The target is a DUF2846 domain-containing protein from the bacterium Frateuria aurantia. Its binding site pairs an extended loop with neighbouring strands, mixing hydrophobic and charged side chains. The binder is a nanobody, numbered sequentially along its chain. All structures and binding effects here are computed, not measured.

Target: MIKQALMASAVLGLAACAQPAQHTYVHDAVSSRLFLYQPSSDGSAVLDVVRANGLFGGGCATELKIDGRVVAQFQQGERASFHLVPGSHRLEARHFGACKAGSVSLTAELDAGRHPTLAIGSHGESLGWVPAGQS

Starting nanobody: QVQLVESGGGLVRPGGSLRLSCAASGSFGDFFSTGWYRQAPGKQRELVARIFDDDFTFYADSVKGRFTISRDNAKNAVYLQMNSLKPEDTAVYYCNALKLDYDRKQYWGQGTQVTVSS

In silico complex, binder last:
């Protein structure tokens, strides 16, 4: 019953303010920044990748490696699809250029007939799966 | 700064062969993945073949079994041997080098025309 009870109402508003610019345009990556796994004959599993837009990190590109090989360099707001054999794949994103070096990785199990979307953070600092139906 | 110069393009009949060369002012043997792209009129530029610093090679489906990419580090060059050429191989062919070290820069040649026609 004290003055601090009014602070609880402000907490709900803070969650909304923490969201990045989710409605920023996403477009196909320029083909000259795609290096591997573009033909559909490279595999029946499809991995969709998008690098998020954001207020910061626009001076950095993100290098994507799959199974130890560089497959693309993403600018903010770019997407591309990769055709891989079904099975286990090691994915790594590392940003470079005007930003500090850093990398994140995960292992993905990819299946034929599914098109999961992997999101790279706007600064290239994270990898996360986009929930189904929002890709 | 690396500069790339393609050569070996030209006019050839269907079924013929050409060998494209990509020469660099810097070394290919250190920290590069090198590839060939092509662009036909009205189409997007597409990856044709790529060779990595460990000699792993990649080919587009449309050229597998007909084209061979190779590297000669002593001559600082990458080659694309193009056999059994078809009219649909007609395009400008571009050499690309991706520096795999700290700066990860890409370098492009100016392109060489390949025309396959009778």
């Amino acid at each position: 019953m004290i003055k601090q009870a009014l602070m609880a109402s402000a907490v709900l508003g803070l969650a909304a303010c923490a969201q990045p610019a989710q409605h920023t345009y996403v477009h196909d990556a320029v083909s000259s920044r795609l290096f591997l796994y573009q033909p559909s004959s490279d595999g029946s599993a499809v991995l969709d990748v998008v690098r998020a837009n954001g207020l910061f990190g626009g001076g950095c590109a993100t290098e994507l490696k799959i199974d130890g090989r560089v497959v693309a360099q993403f600018q903010q707001g770019e997407r591309a699809s990769f055709h891989l054999v079904p099975g286990s794949h090691r994915l790594e994103a590392r940003h470079f250029g005007a930003c500090k070096a850093g990398s994140v990785s995960l292992t993905a199990e990819l299946d034929a007939g599914r098109h999961p979307t992997l999101a790279i953070g706007s600064h290239g600092e994270s990898l996360g799966w986009v929930p189904a139906g929002q890709s | 700064q690396v500069q790339l110069v393609e050569s070996g393009g030209g006019l050839v009949r269907p079924g013929g062969s050409l060998r494209l060369s990509c020469a660099a002012s810097g070394s290919f043997g250190d920290f590069f993945s090198t590839g060939w792209y092509r662009q036909a009129p009205g189409k997007q530029r597409e990856l044709v073949a790529r060779i990595f610093d460990d000699d792993f090679t990649f080919y587009a489906d449309s050229v597998k079994g007909r084209f061979t990419i190779s590297r000669d580090n002593a001559k600082n060059a990458v080659y694309l041997q193009m056999n059994s050429l078809k009219p649909e191989d007609t395009a400008v062919y571009y050499c690309n080098a991706l520096k795999l070290d700290y700066d990860r820069k890409q370098y492009w040649g100016q392109g060489t025309q390949v025309t396959v026609s009778s």

The nanobody's framework lies along the target loop, its CDR2 meets target Leu36 and Arg69, and its CDR3 reaches from target Phe35 to Phe96. Each mutant is compared with the parent, the best design so far. Mutations always refer to the nanobody.

Does F56Y+R104F+Q106L raise, lower or preserve predicted binding? Binder Phe56 rests on target Arg69, Arg104 forms a salt bridge with target Glu63, and Gln106 hydrogen-bonds to target Gln73 and the Ser32 backbone. Predicted binding falls. No reliable pose emerges, and no single mutation can be blamed.

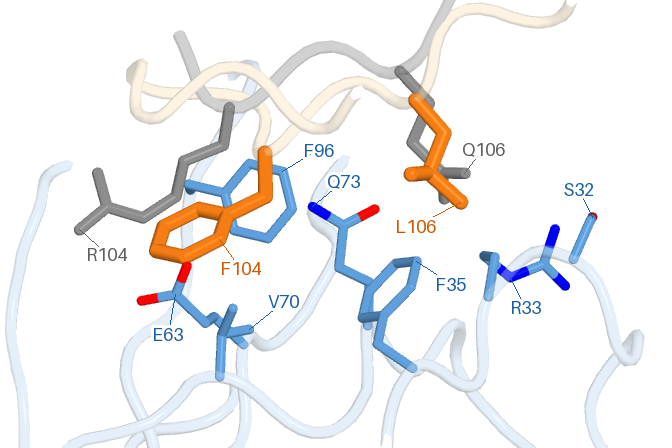
R104F and Q106L, overlaid on the parent's pose near target Phe35, Glu63 and Gln73, with old side chains gray, new ones orange and target residues blue. The close-ups each come from a single predicted structure, whose polar contacts are dashed; a bond that most other predictions lack is treated as absent in the text.

Is F56E, which replaces the CDR2 ring against target Arg69, predicted to be the better binder? No, it is predicted worse, with an uncertain pose. Glutamate offers a complementary charge, but the flat ring probably matters more.

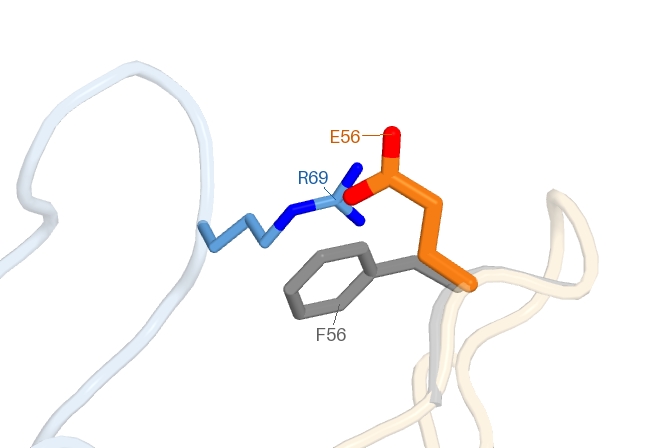
F56E overlaid on the parent's pose beside target Arg69.

Is complex formation favoured by Q106L alone? This CDR3 glutamine touches target Phe35 while hydrogen-bonding to Ser32 and Gln73. It is strongly favoured in the prediction, and the mutant becomes the parent. Leu106 gives up both hydrogen bonds but stays against Phe35, suggesting that a greasy neighbour suits that ring better than an amide.

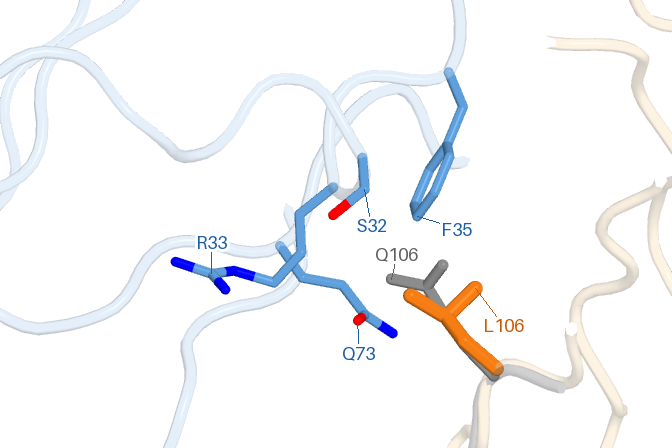
Q106L among target Ser32, Phe35 and Gln73.

How does F58H+L98I+R104F affect predicted binding? Binder Phe58 covers target Leu36 and Gln38, Leu98 touches target Val70, and Arg104 pairs with target Glu63. It drops sharply, and the model cannot place the nanobody with confidence. Altered packing and the missing salt bridge could both contribute.

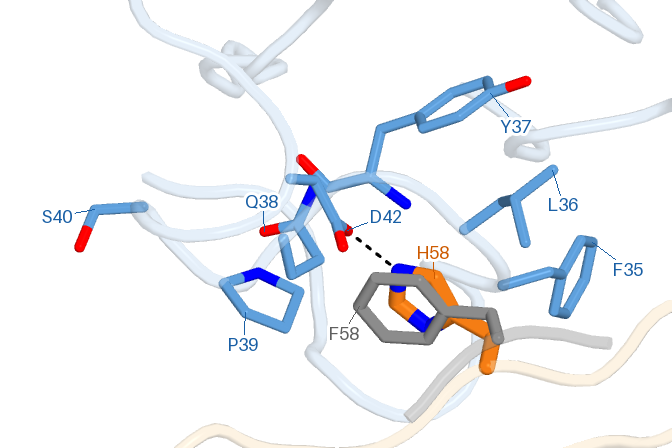
F58H near target Leu36 and Gln38.

Should F52L+D54E+F58Q bind better than the parent? In CDR2, Phe52 and Phe58 both contact target Leu36, and Asp54 makes a salt bridge to target Arg69. No, it is predicted far worse, without a trustworthy pose. The charge survives, but removing two rings may leave Leu36 poorly covered.

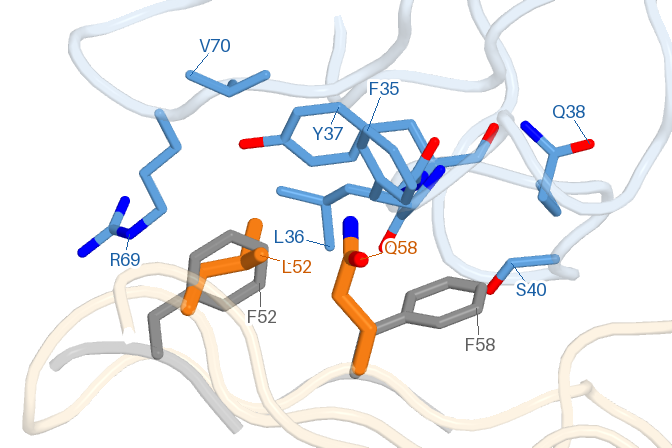
F52L and F58Q overlaid on the parent's pose around target Leu36 and Arg69.

Does R50T+F56L+F58R help or hinder the complex? Binder Arg50 leans on target Phe35, while Phe56 and Phe58 meet target Leu36. The prediction strongly disfavours it and settles on no pose. CDR2 again loses aromatic surface, and the new arginine may suit Leu36 poorly.

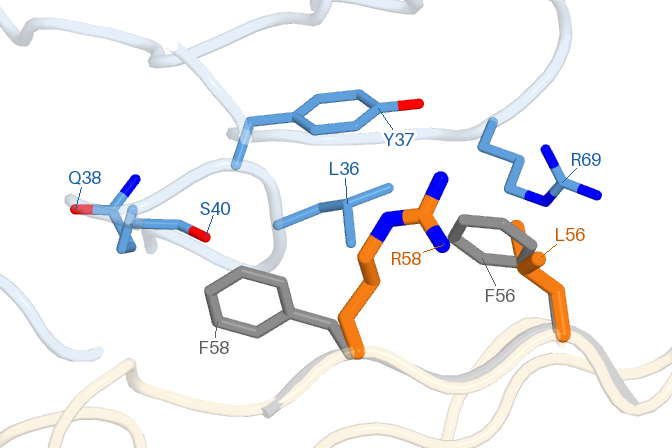
F58R and F56L overlaid on the parent's pose near target Leu36, Gln38 and Arg69.

Which way does F32W+F56P+R104Y move predicted binding? Binder Phe32, in CDR1, touches target Arg69 and Val70, Phe56 touches target Leu36 and Arg69, and Arg104 pairs with target Glu63. It moves far down, leaving the pose unresolved. Proline could distort CDR2, though either larger ring might also interfere.

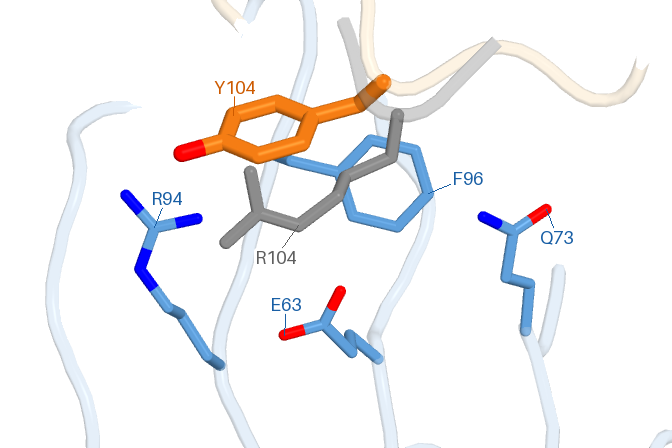
R104Y overlaid on the parent's pose near target Glu63, Arg94 and Phe96.

Is F52W+Y102R+L106Y expected to outdo the parent? Binder Phe52 sits against target Leu36 and Arg69, Tyr102 grazes target Phe96, and Leu106 meets target Phe35. No, it is predicted much worse, with no dependable pose. The bulkier rings may crowd positions that are already filled.

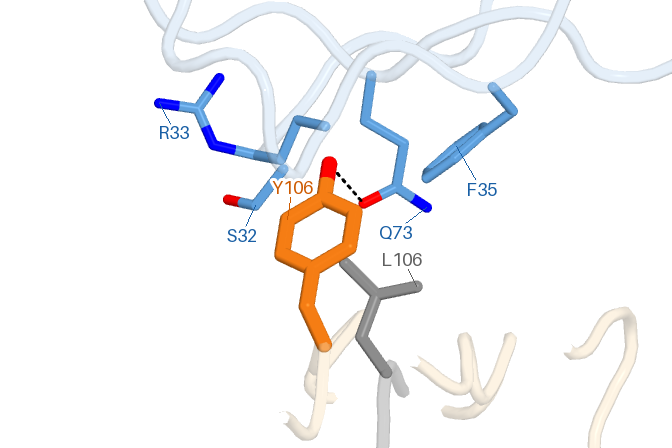
L106Y near target Phe35 and Gln73.

Is association favoured or disfavoured by R50M+F52I+F56Q? Binder Arg50 contacts target Phe35, and both phenylalanines contact target Leu36 and Arg69. It is heavily disfavoured in the model, which finds no convincing arrangement. Stripping rings from CDR2 is again a plausible cause.

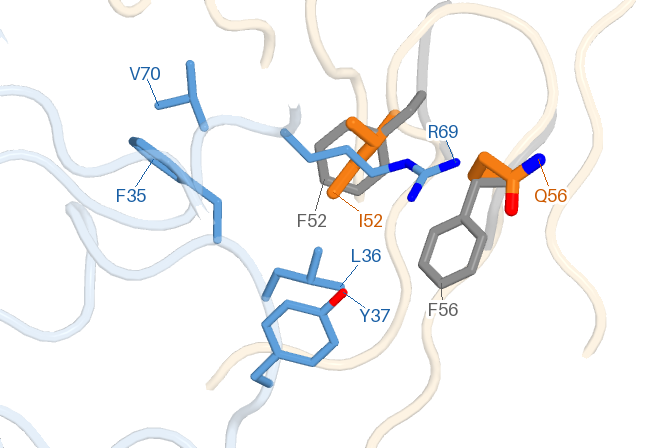
F52I and F56Q overlaid on the parent's pose near target Leu36 and Arg69.

Does predicted binding rise, fall or hold with F56L+Y102N+R104Y? Binder Phe56 lies on target Leu36 and Arg69, Tyr102 brushes target Phe96, and Arg104 reaches target Glu63. It falls steeply, and the pose is unreliable. Both the lost ring at 56 and a ring at 104 recur in poorer mutants, so their effects cannot be separated.

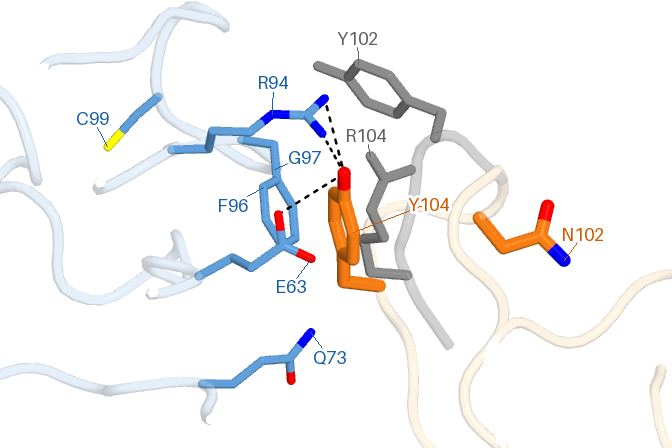
R104Y and Y102N near target Glu63, Arg94 and Phe96.

Does L98Y, replacing the CDR3 leucine against target Val70, make a better binder? No, it is predicted worse. Tyr98 gains hydrogen bonds to target Glu63 and Gln73 and touches Phe35, but leaves Val70. The new bonds apparently do not repay the lost hydrophobic fit and the cost of burying a hydroxyl.

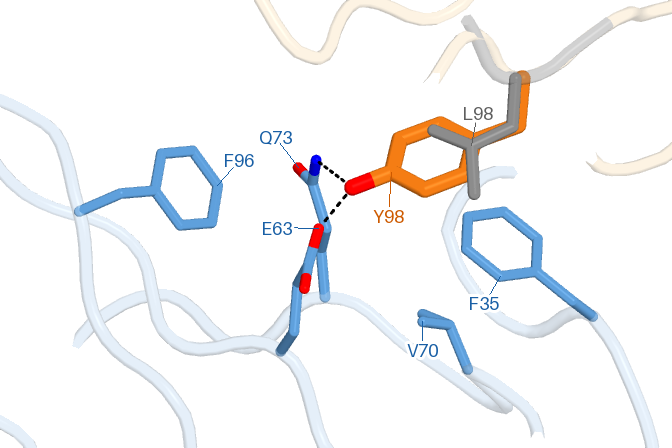
L98Y among target Phe35, Glu63, Val70 and Gln73.

Does R50F+F56E+D103Y favour complex formation? Binder Arg50 rests on target Phe35, Phe56 on target Leu36 and Arg69, and Asp103 only skims target Phe96. It is predicted to disfavour it strongly, with no clear pose. F56E already hurt alone in the starting design, making it a likely contributor.

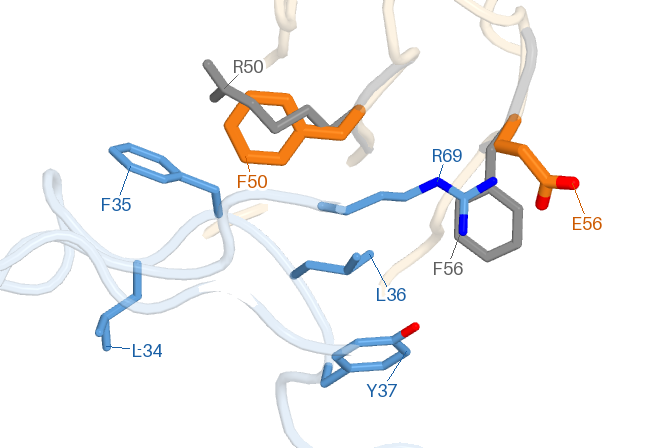
R50F and F56E overlaid on the parent's pose near target Phe35 and Arg69.

What does F32E+F56Y+F58Y do to predicted binding? Binder Phe32 contacts target Arg69 and Val70, while the two CDR2 rings share target Leu36. It increases, and this mutant becomes the parent. Glu32 stays on Val70, Tyr56 on Leu36 and Arg69, and Tyr58 on Leu36. The tyrosines preserve aromatic packing and the glutamate adds negative charge near Arg69, but no new contact explains the gain.

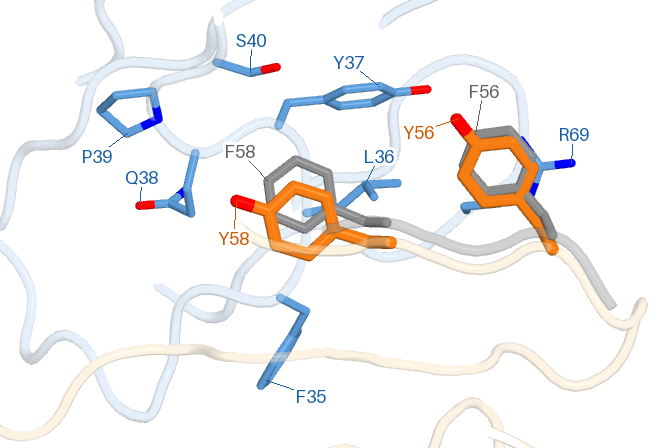
F58Y and F56Y around target Leu36, Gln38 and Arg69.

Is Y56Q+Y102S+R104M the better binder? Binder Tyr56 spans target Leu36 and Arg69, Tyr102 now hydrogen-bonds to the target's Gly97 backbone, and Arg104 still pairs with target Glu63. No, it is predicted far worse. Gln56 hydrogen-bonds to Arg69 but abandons Leu36, Ser102 loses the Gly97 bond, and Met104 touches Glu63 and Phe96 without a salt bridge. These losses may add up.

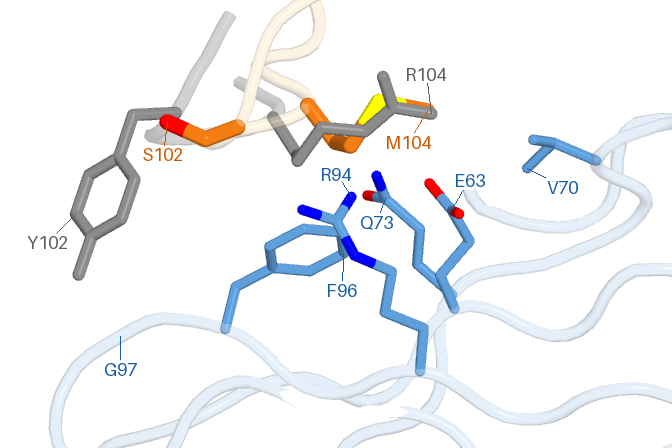
R104M and Y102S near target Glu63, Arg94, Phe96 and Gly97.

Is the complex favoured or disfavoured by D55G+Y102D+R104S? Binder Asp55 has no lasting target contact, Tyr102 bonds to target Gly97, and Arg104 pairs with target Glu63 and touches Phe96. It is favoured in the prediction, and all three mutations carry forward.

Gly55 stays clear of the target, and the Asp102 backbone bonds to target Arg94. Ser104 hydrogen-bonds to both Glu63 and Arg94, keeping its Phe96 contact and backbone bond to Gln73. Elsewhere, binder Glu32 gains a bond to the target's Val70 backbone. The salt bridge proves dispensable, perhaps because a neutral hydroxyl can serve both neighbouring charges, though no mutation is tested alone.

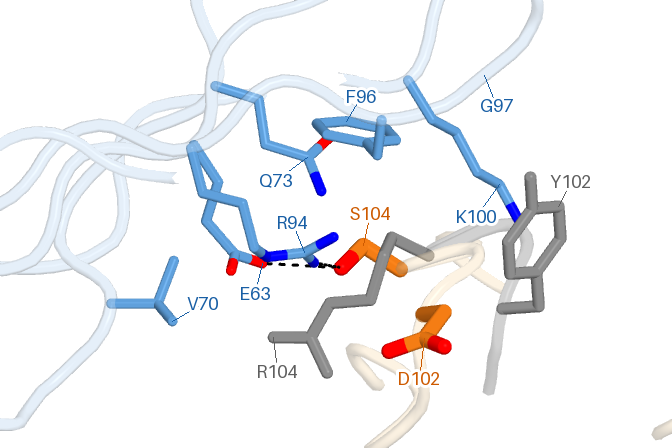
R104S and Y102D near target Glu63, Gln73, Arg94 and Phe96.

Does D54S, replacing the CDR2 aspartate paired with target Arg69, change predicted binding? It decreases it. Ser54 makes no persistent contact, so the missing salt bridge is the likely reason.

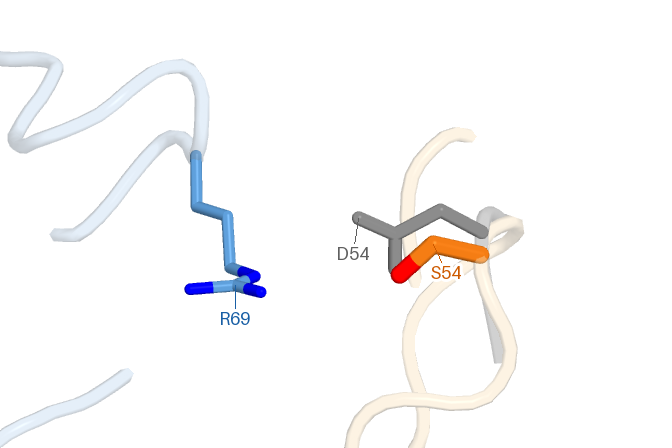
D54S beside target Arg69.

Is E32G+L98V+L106N predicted to beat the parent? Binder Glu32 holds target Val70, Leu98 touches target Phe35 and Val70, and Leu106 touches target Phe35 and Gln73. No, it is predicted far worse. Gly32 and Val98 both let go of Val70, while Asn106 bonds to Gln73 but leaves Phe35. Framework Asp61 also loses its hold on target Ser40 and Ser41. Thinner coverage of the hydrophobic patch probably contributes.

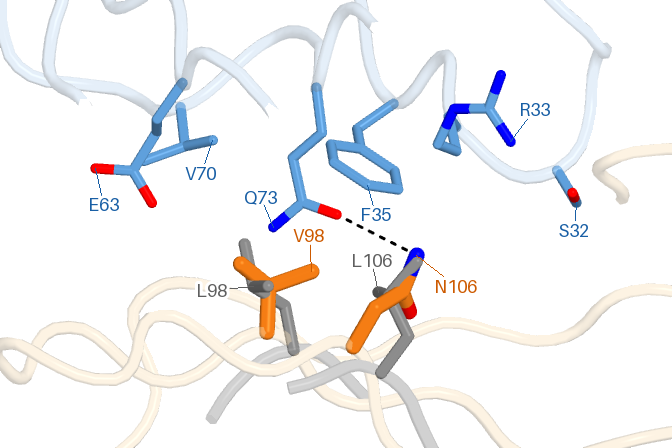
L106N and L98V near target Phe35, Val70 and Gln73.

The best design carries F32E+D55G+F56Y+F58Y+Y102D+R104S+Q106L. It is predicted to bind far better than the start, with a confidently modelled interface.

Final nanobody: QVQLVESGGGLVRPGGSLRLSCAASGSFGDFESTGWYRQAPGKQRELVARIFDDGYTYYADSVKGRFTISRDNAKNAVYLQMNSLKPEDTAVYYCNALKLDDDSKLYWGQGTQVTVSS

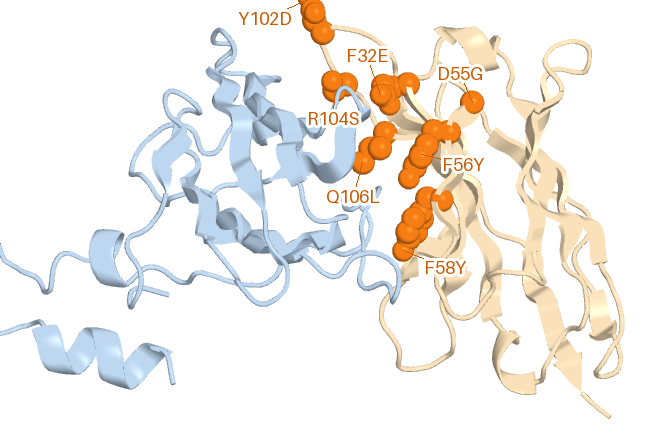
The final complex, with the target pale blue, the nanobody pale orange and side chains that differ from the start as orange spheres.

The predictions favour leucines at binder positions 98 and 106 to cover target Phe35 and Val70, with Leu47 and Arg50 also against Phe35 and Glu32 against Val70. Around target Leu36 and Arg69, they favour Phe52, phenylalanine or tyrosine at 56 and 58, and Asp54 for the salt bridge. Near target Glu63 and Arg94, they favour small, polar Ser104 with Asp102, a pairing supported only in combination with Gly55. The unmutated framework holds the target loop through Tyr37, Arg45, Asp61, Lys64 and Trp108.

The predictions argue against removing CDR2 rings, dropping the charge at 54, or trading hydrophobic packing for hydrogen bonds at 98 and 106. Rings at 104 also look unpromising, though they appear only alongside other mutations.